The target was the DUF2116 family Zn-ribbon domain-containing protein from Belliella.

Target sequence: MIIEKRYCKKCNEPIYGRSDKVFCDDGCRNAYNNIHRKETNDCVVKIYKQLRLNRKILEKIYTGGVGNVRVPRNKMLKLGYNFLYLTNFQVDYKGDQYEYCFDYGYLVLDKDWVLVVKDMFE

Starting minibinder sequence: EFFFFFFFKDKDEALLFFFKKQEQLREEARRVIKSGSKDKKRSLRRIVRIFNRASREFFKELLQ

Computed backbone of the complex, before any changes:
């Protein structure tokens, strides 16, 4: 009988035994599954963390002022804000678009400035 | 239609679908605002309200 060498998916060492064995032990199996679970969830976790960071930035700016707060767009970028991600947007009667990360958001005033707001829409 | 993304079992697929629909709606919103039509604006704001409700439920479910 020819014994084919099979290699652990995690550490790439030879494994022996049952033909259905893919890992040399439970430690390698658990580590491999953790890496693959992380890779599978990387997009969701990364985007969600960015949305939470965006919200924290908006919240800090808003609570540091009185009412709605005008800030430079570049200040938001330097703080780590990513304008590609939002959870909601709203269009008011004038056609102005408000973009939200959860309960805080902003309105673009011009190319250099935004107005930071707290959720005023139901 | 917007409740549709709750049917996905894969969170990555559901999230990509959500942002694709969001971007499509944002593009439609920009077109409607440029048109100046009051009827289209009213319809858009209704659709946006429905989408925001679905978005709230989506992110609530995603956190579980």
């Amino acid at each position: 009988m020819i014994i084919e060498k099979r290699y652990c998916k995690k550490c790439n060492e030879p494994i022996y035994g049952r033909s259905d064995k893919v890992f040399c032990d439970d430690g390698c199996r658990n580590a491999y599954n953790n890496i693959h679970r992380k890779e599978t969830n990387d997009c969701v976790v990364k985007i969600y963390k960015q949305l939470r960071l965006n919200r924290k930035i908006l919240e800090k700016i808003y609570t540091g002022g009185v009412g709605n707060v005008r800030v430079p767009r570049n200040k938001m970028l330097k703080l780590g804000y990513n304008f590609l991600y939002l959870t909601n947007f709203q269009v008011d009667y004038k056609g102005d678009q408000y973009e939200y990360c959860f309960d805080y958001g902003y309105l673009v005033l011009d190319k250099d400035w935004v107005l930071v707001v707290k959720d005023m829409f139901e | 239609e917007f409740f549709f993304f709750f049917f996905f079992k894969d969170k990555d697929e559901a999230l990509l679908f959500f942002f694709k629909k969001q971007e499509q709606l944002r593009e439609e919103a920009r077109r409607v605002i440029k048109s100046g039509s009051k009827d289209k604006k009213r319809s858009l704001r209704r659709i946006v309200r429905i989408f925001n409700r679905a978005s709230r439920e989506f992110f609530k479910e995603l956190l579980q």

All structures and outcomes described here were predicted by modelling, and none was tested at the bench.

The first candidate combined p.Lys41Tyr and p.Leu63Gly, and its predicted effect on binding was strongly favorable. Lys41, in the binder's second helix, had only grazed target Tyr93. Tyrosine lay against target Val91, Asp92 and Tyr93 and hydrogen-bonded to the backbone at Val91 and Tyr93, plausibly because it joins a broad ring to a polar tip. Gly63 gave up most of leucine's contact with target Tyr48, which binder Phe59 now engaged. The pair became the working design.

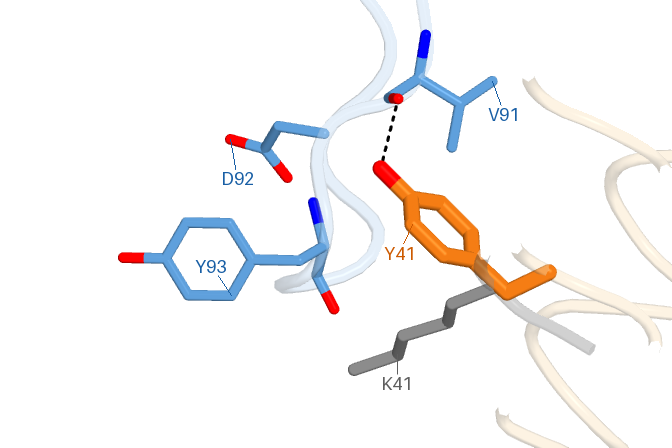
The p.Lys41Tyr replacement beside target Val91, Asp92 and Tyr93, with the old side chain gray, the new one orange and target residues blue. Here and below, any dashes link polar atoms that lie close in one sampled model; some don't hold up in repeat predictions, and the text doesn't count them.

Compared with the working design, a binder carrying p.Arg30Gln, p.Ile33Ala and p.Val48Ile showed a large loss of predicted affinity. Gln30 gained a hydrogen bond to target Gln97, and Ile48 kept valine's contact with target Phe89. However, Ile33 in the first helix had rested on target Val91 and Gly95, which alanine scarcely reached, suggesting that this spot needed more nonpolar bulk.

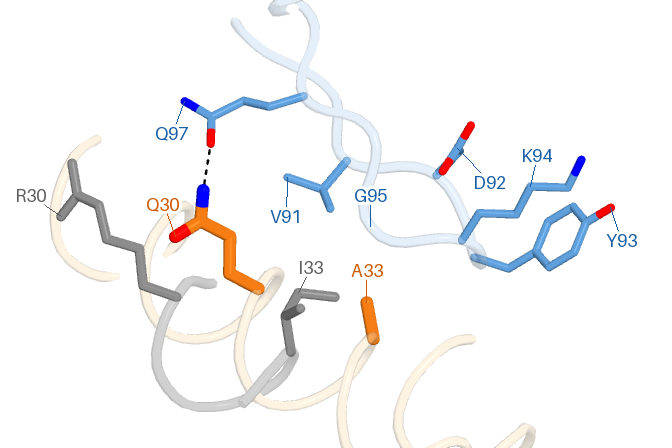
The p.Ile33Ala and p.Arg30Gln replacements near target Val91 through Gly95 and Gln97.

With p.Leu15Phe, p.Leu16Ala and p.Phe59Met, modelled binding was far worse, and no reliable complex emerged. Leu15 had covered target Val44, Leu16 had brushed target Thr40, and Phe59 had nestled among target Tyr48, Leu51, Thr87 and Phe102. A flexible methionine may have filled that largely hydrophobic site less well than a ring, although any of the three changes could have contributed.

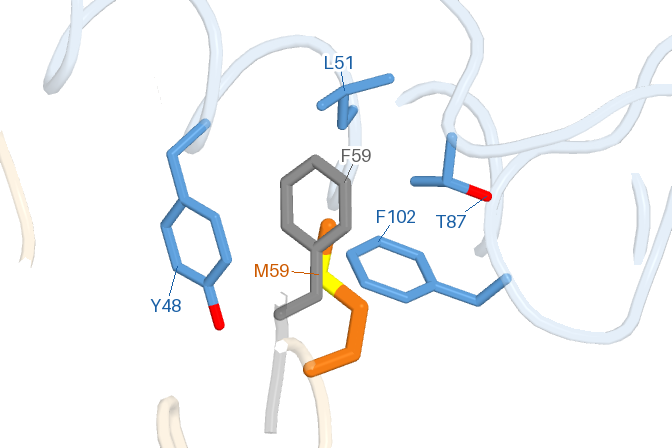
The p.Phe59Met replacement among target Tyr48, Leu51, Thr87 and Phe102.

For p.Glu13Leu, p.Ile33Tyr and p.Val48Leu, the computed outlook was strongly negative, again without a trustworthy binding arrangement. Glu13 had made no lasting contact, whereas Ile33 had met target Val91 and Gly95, and Val48 target Phe89. Tyrosine may have been too large, or leucine poorly shaped, for those surfaces.

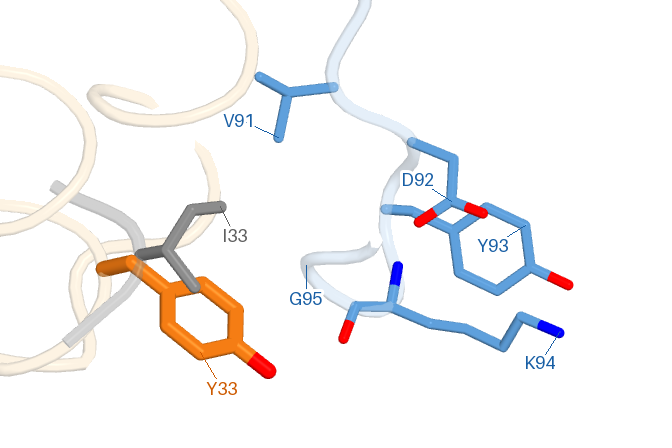
The p.Ile33Tyr replacement, laid onto the earlier design's pose, near target Val91 through Gly95.

The next candidate contained p.Glu13Ala, p.Arg30Gln and p.Val48Ile, with a favorable predicted effect, and became the working design. Their own contacts hardly changed: position 13 stayed clear of the target, 30 skimmed target Gln97, and 48 remained on target Phe89. Elsewhere, binder Gln22 reached target Phe89 and binder Lys38 reached target Tyr93. Because the second candidate shared two of these replacements, p.Ile33Ala became the likeliest cause of that earlier loss.

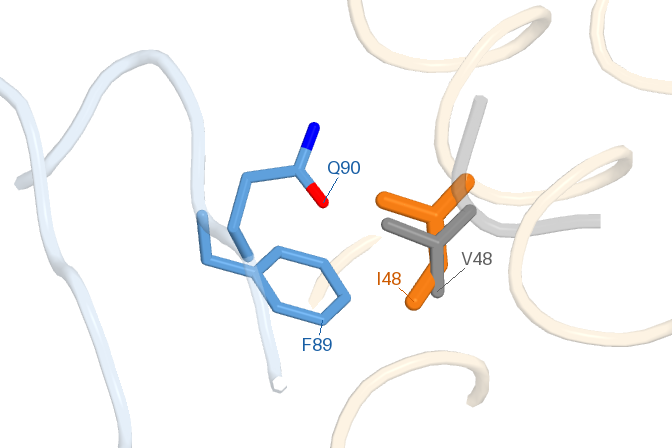
The p.Val48Ile replacement beside target Phe89 and Gln90.

Relative to this design, the binder with p.Asp12Tyr, p.Gln22Val and p.Arg56His lost a great deal of predicted affinity. Tyr12 stayed on target Thr40 and Val44, exchanging Asn41 for Cys43. Valine could not reproduce Gln22's hydrogen bond to the backbone of target Leu86 and lost contact with target Phe89, while His56 gave up arginine's salt bridge to target Glu122. The missing polar links offered a plausible explanation.

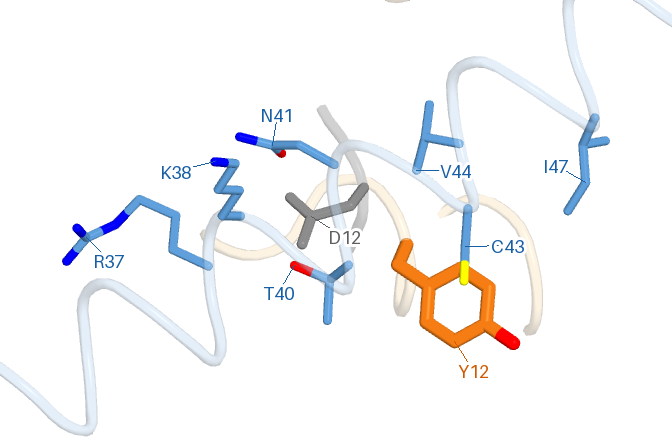
The p.Asp12Tyr replacement near target Thr40, Asn41, Cys43 and Val44.

Together, p.Gln30Arg, p.Asn52Asp and p.Gly63Ala gave much poorer modelled binding. Positions 30 and 63 had little contact before or after. Asn52, midway along the second helix, had hydrogen-bonded to target Asn88 and the backbone of Phe89. Aspartate bonded to target Asn88 and Gln90 but lost the backbone link, perhaps because a carboxylate cannot donate hydrogen bonds as an amide does.

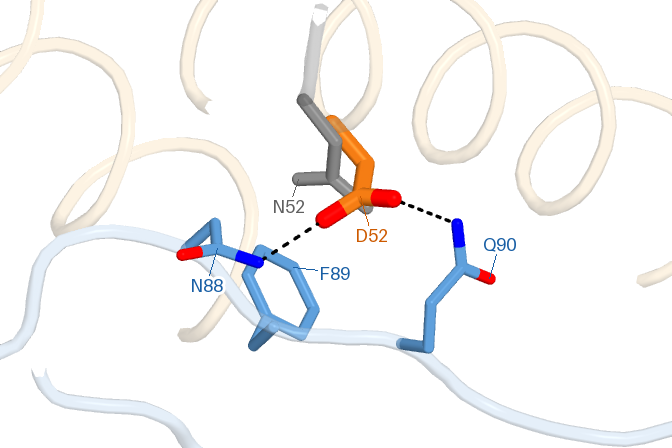
The p.Asn52Asp replacement beside target Asn88, Phe89 and Gln90.

The predicted outlook for p.Phe4His, p.Asp12Leu and p.Glu23Lys was positive, and all three entered the working design. Positions 4 and 23 remained out of steady contact. Near the start of the first helix, Asp12 had lain against target Thr40, Asn41 and Val44. Leucine met Thr40, Cys43 and Val44, a fairly nonpolar patch that probably suited it better than a charge. Binder Arg45 also gained a hydrogen bond to target Gln90 and contact with target Phe121.

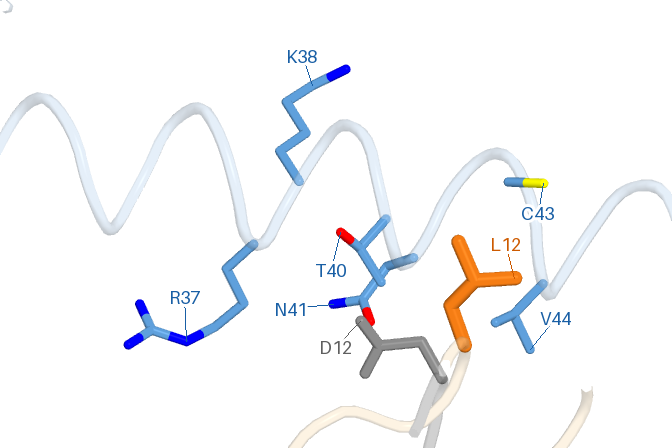
The p.Asp12Leu replacement near target Thr40, Asn41, Cys43 and Val44.

Introducing p.Leu12Asp, p.Tyr41Leu and p.Ile48Gln had a strongly unfavorable predicted effect. Of leucine's target partners, Asp12 kept only Val44. Leu41 touched target Val91 and Tyr93 but lacked tyrosine's backbone hydrogen bonds. Gln48 left target Phe89 for Gln90 and Val91, bonding to the latter's backbone. That bond apparently did not offset the losses.

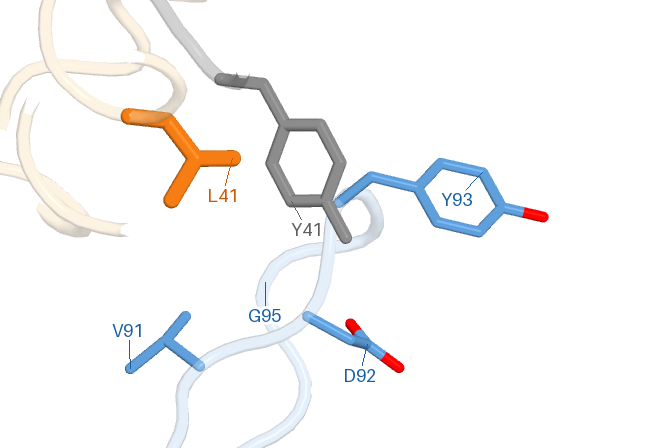
The p.Tyr41Leu replacement beside target Val91, Asp92, Tyr93 and Gly95.

Against the working design, p.Ala29Arg, p.Ile48Ala and p.Phe51Tyr brought a steep fall in predicted affinity and left the binder's placement uncertain. Ala29 had sat just short of target Phe89, Val91 and Gln97, where arginine may have lacked room. Alanine at 48 would have offered target Phe89 less surface than isoleucine. Phe51 had held no steady contact.

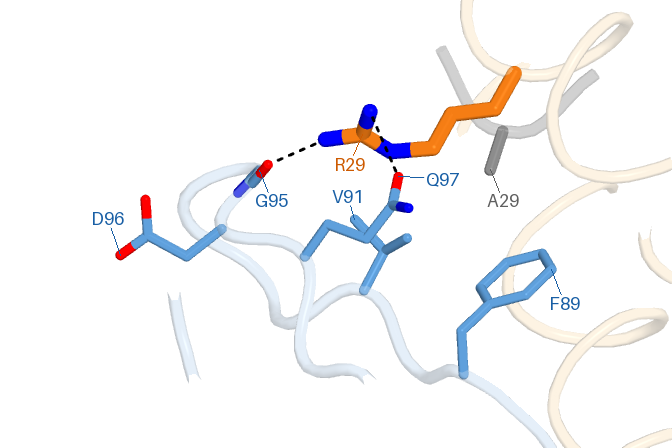
The p.Ala29Arg replacement near target Phe89, Val91 and Gln97.

The candidate with p.Phe18Leu and p.Ser55Ala was modelled to bind less well. Phe18 had leaned on target Thr87, which leucine only brushed. Ser55 had hydrogen-bonded to target Asn88 and the backbone of Thr87, and alanine, lacking a hydroxyl, kept neither bond. Binder Arg45 also lost its hold on target Gln90 and Phe121.

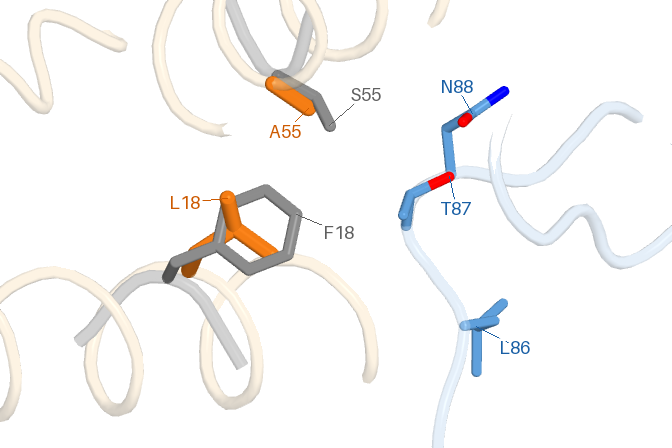
The p.Ser55Ala and p.Phe18Leu replacements near target Leu86, Thr87 and Asn88.

For p.Arg26Lys with p.Asn52Pro, the computed outlook was sharply negative, and no dependable complex was obtained. Arg26 had lain across target Leu86 and Phe89 and formed a salt bridge with target Glu99. Lysine preserved the charge, but proline removed the amide that had bonded to target Asn88 and Phe89 and could have distorted the second helix, making it the more likely cause.

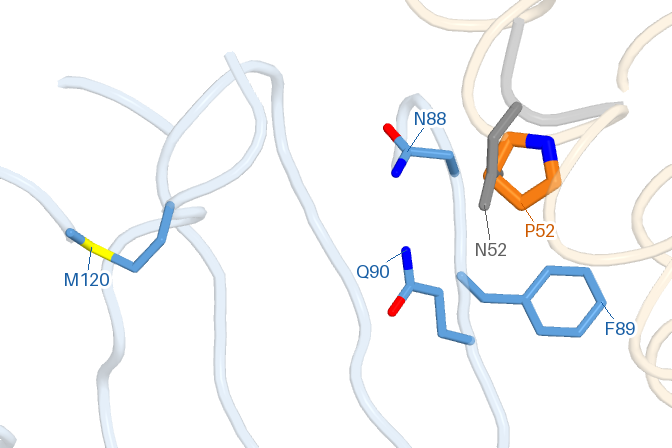
The p.Asn52Pro replacement near target Asn88, Phe89, Gln90 and Met120.

The predicted effect of p.Phe18Leu, p.Leu25Met and p.Arg56Ser was essentially nil, and the working design was retained. Leu18 lost contact with target Thr87, while Met25 took over leucine's place on target Phe89. Arg56, by then only skirting target Met120 and Glu122, gave way to a serine grazing target Asn88, and binder Arg49 formed a salt bridge with target Glu122. Since p.Phe18Leu was tolerated here, its earlier partner p.Ser55Ala had probably been the costly change.

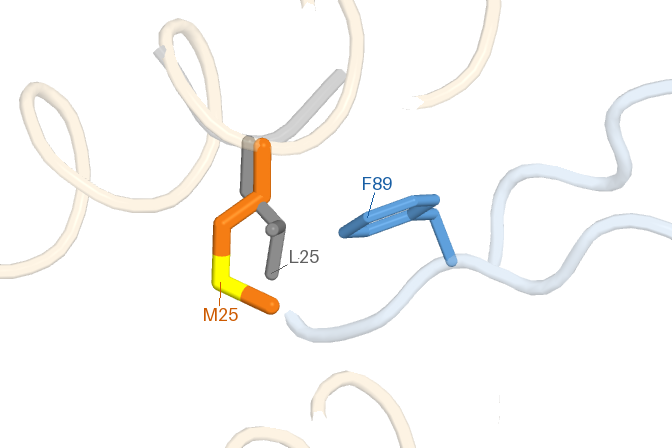
The p.Leu25Met replacement beside target Phe89.

In comparison with the working design, the binder bearing p.Asp10Leu, p.Tyr41Phe and p.Arg49Glu showed a large drop in predicted affinity. Positions 10 and 49 lost faint contacts with target Thr40 and Glu122, respectively, and Glu49 may have been repelled by the latter. Phe41 lay on target Val91 and Tyr93 but, like leucine, made no backbone hydrogen bonds, hinting that tyrosine's hydroxyl mattered.

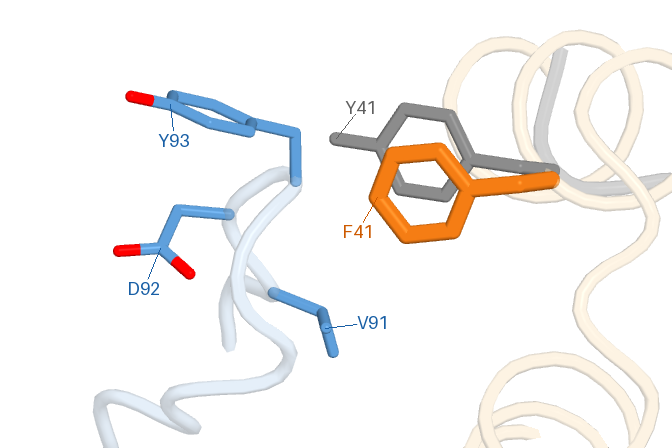
The p.Tyr41Phe replacement beside target Val91, Asp92 and Tyr93.

Pairing p.Lys11Trp with p.Arg56Tyr gave weaker modelled binding. Trp11 settled on target Val44, which lysine had only skimmed, and Tyr56 traded slight contact with target Met120 and Glu122 for slight contact with Asn88. These contacts did not account for the decline.

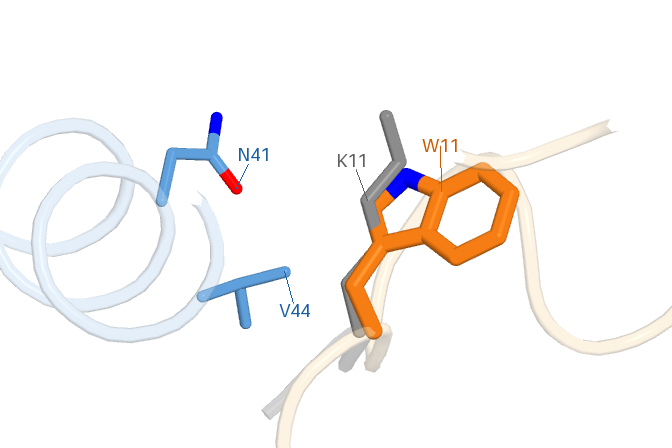
The p.Lys11Trp replacement near target Asn41 and Val44.

With p.Arg26Tyr and p.Gly63Asp, the predicted outlook was heavily negative. Tyr26 still covered target Leu86 and Phe89, but a hydrogen bond replaced the salt bridge to target Glu99. Asp63, like glycine, hardly reached target Tyr48. The binder shifted, drawing its Leu12 off target Cys43 and Val44 and its Leu15 off target Ile47, so the cost may have extended well beyond the lost charge pair.

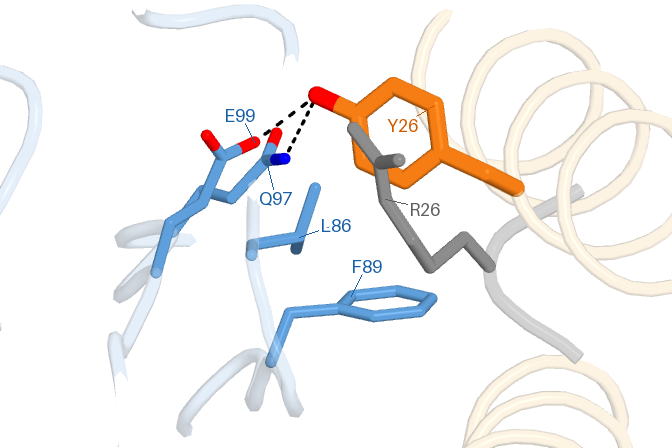
The p.Arg26Tyr replacement near target Leu86, Phe89, Gln97 and Glu99.

The best design was therefore the eighth candidate, carrying p.Phe4His, p.Asp12Leu, p.Glu13Ala, p.Glu23Lys, p.Arg30Gln, p.Lys41Tyr, p.Val48Ile and p.Leu63Gly. Its interface was modelled with confidence, and its predicted binding far exceeded that of the starting design.

Final sequence: EFFHFFFFKDKLAALLFFFKKQKQLREEAQRVIKSGSKDKYRSLRRIIRIFNRASREFFKELGQ

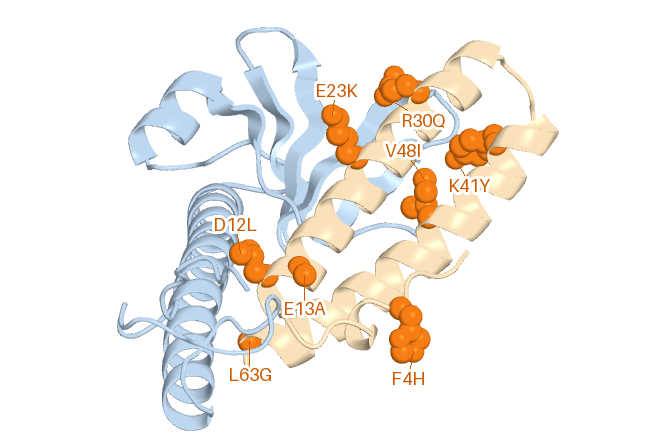
The final complex, with the target pale blue, the binder pale orange and side chains that differ from the start shown as orange spheres.

Overall, the predictions favored nonpolar cover for the target's helical surface: binder Leu12, Leu15, Phe19 and Leu62 around target Val44 and Ile47, and binder Phe59 between target Tyr48, Leu51 and Phe102. Along the target's strand, they favored medium-sized hydrophobic side chains at binder positions 25, 33 and 48, facing Phe89 and Val91. Binder Gln22, Tyr41, Asn52 and Ser55 supplied hydrogen bonds to the target backbone between Leu86 and Tyr93, while binder Arg26 paired with target Glu99 and binder Arg45 with target Gln90. The predictions disfavored removing these polar groups, making position 33 much smaller or larger, crowding position 29, or putting proline into the second helix. Because every candidate combined replacements, these preferences for individual positions remained inferences.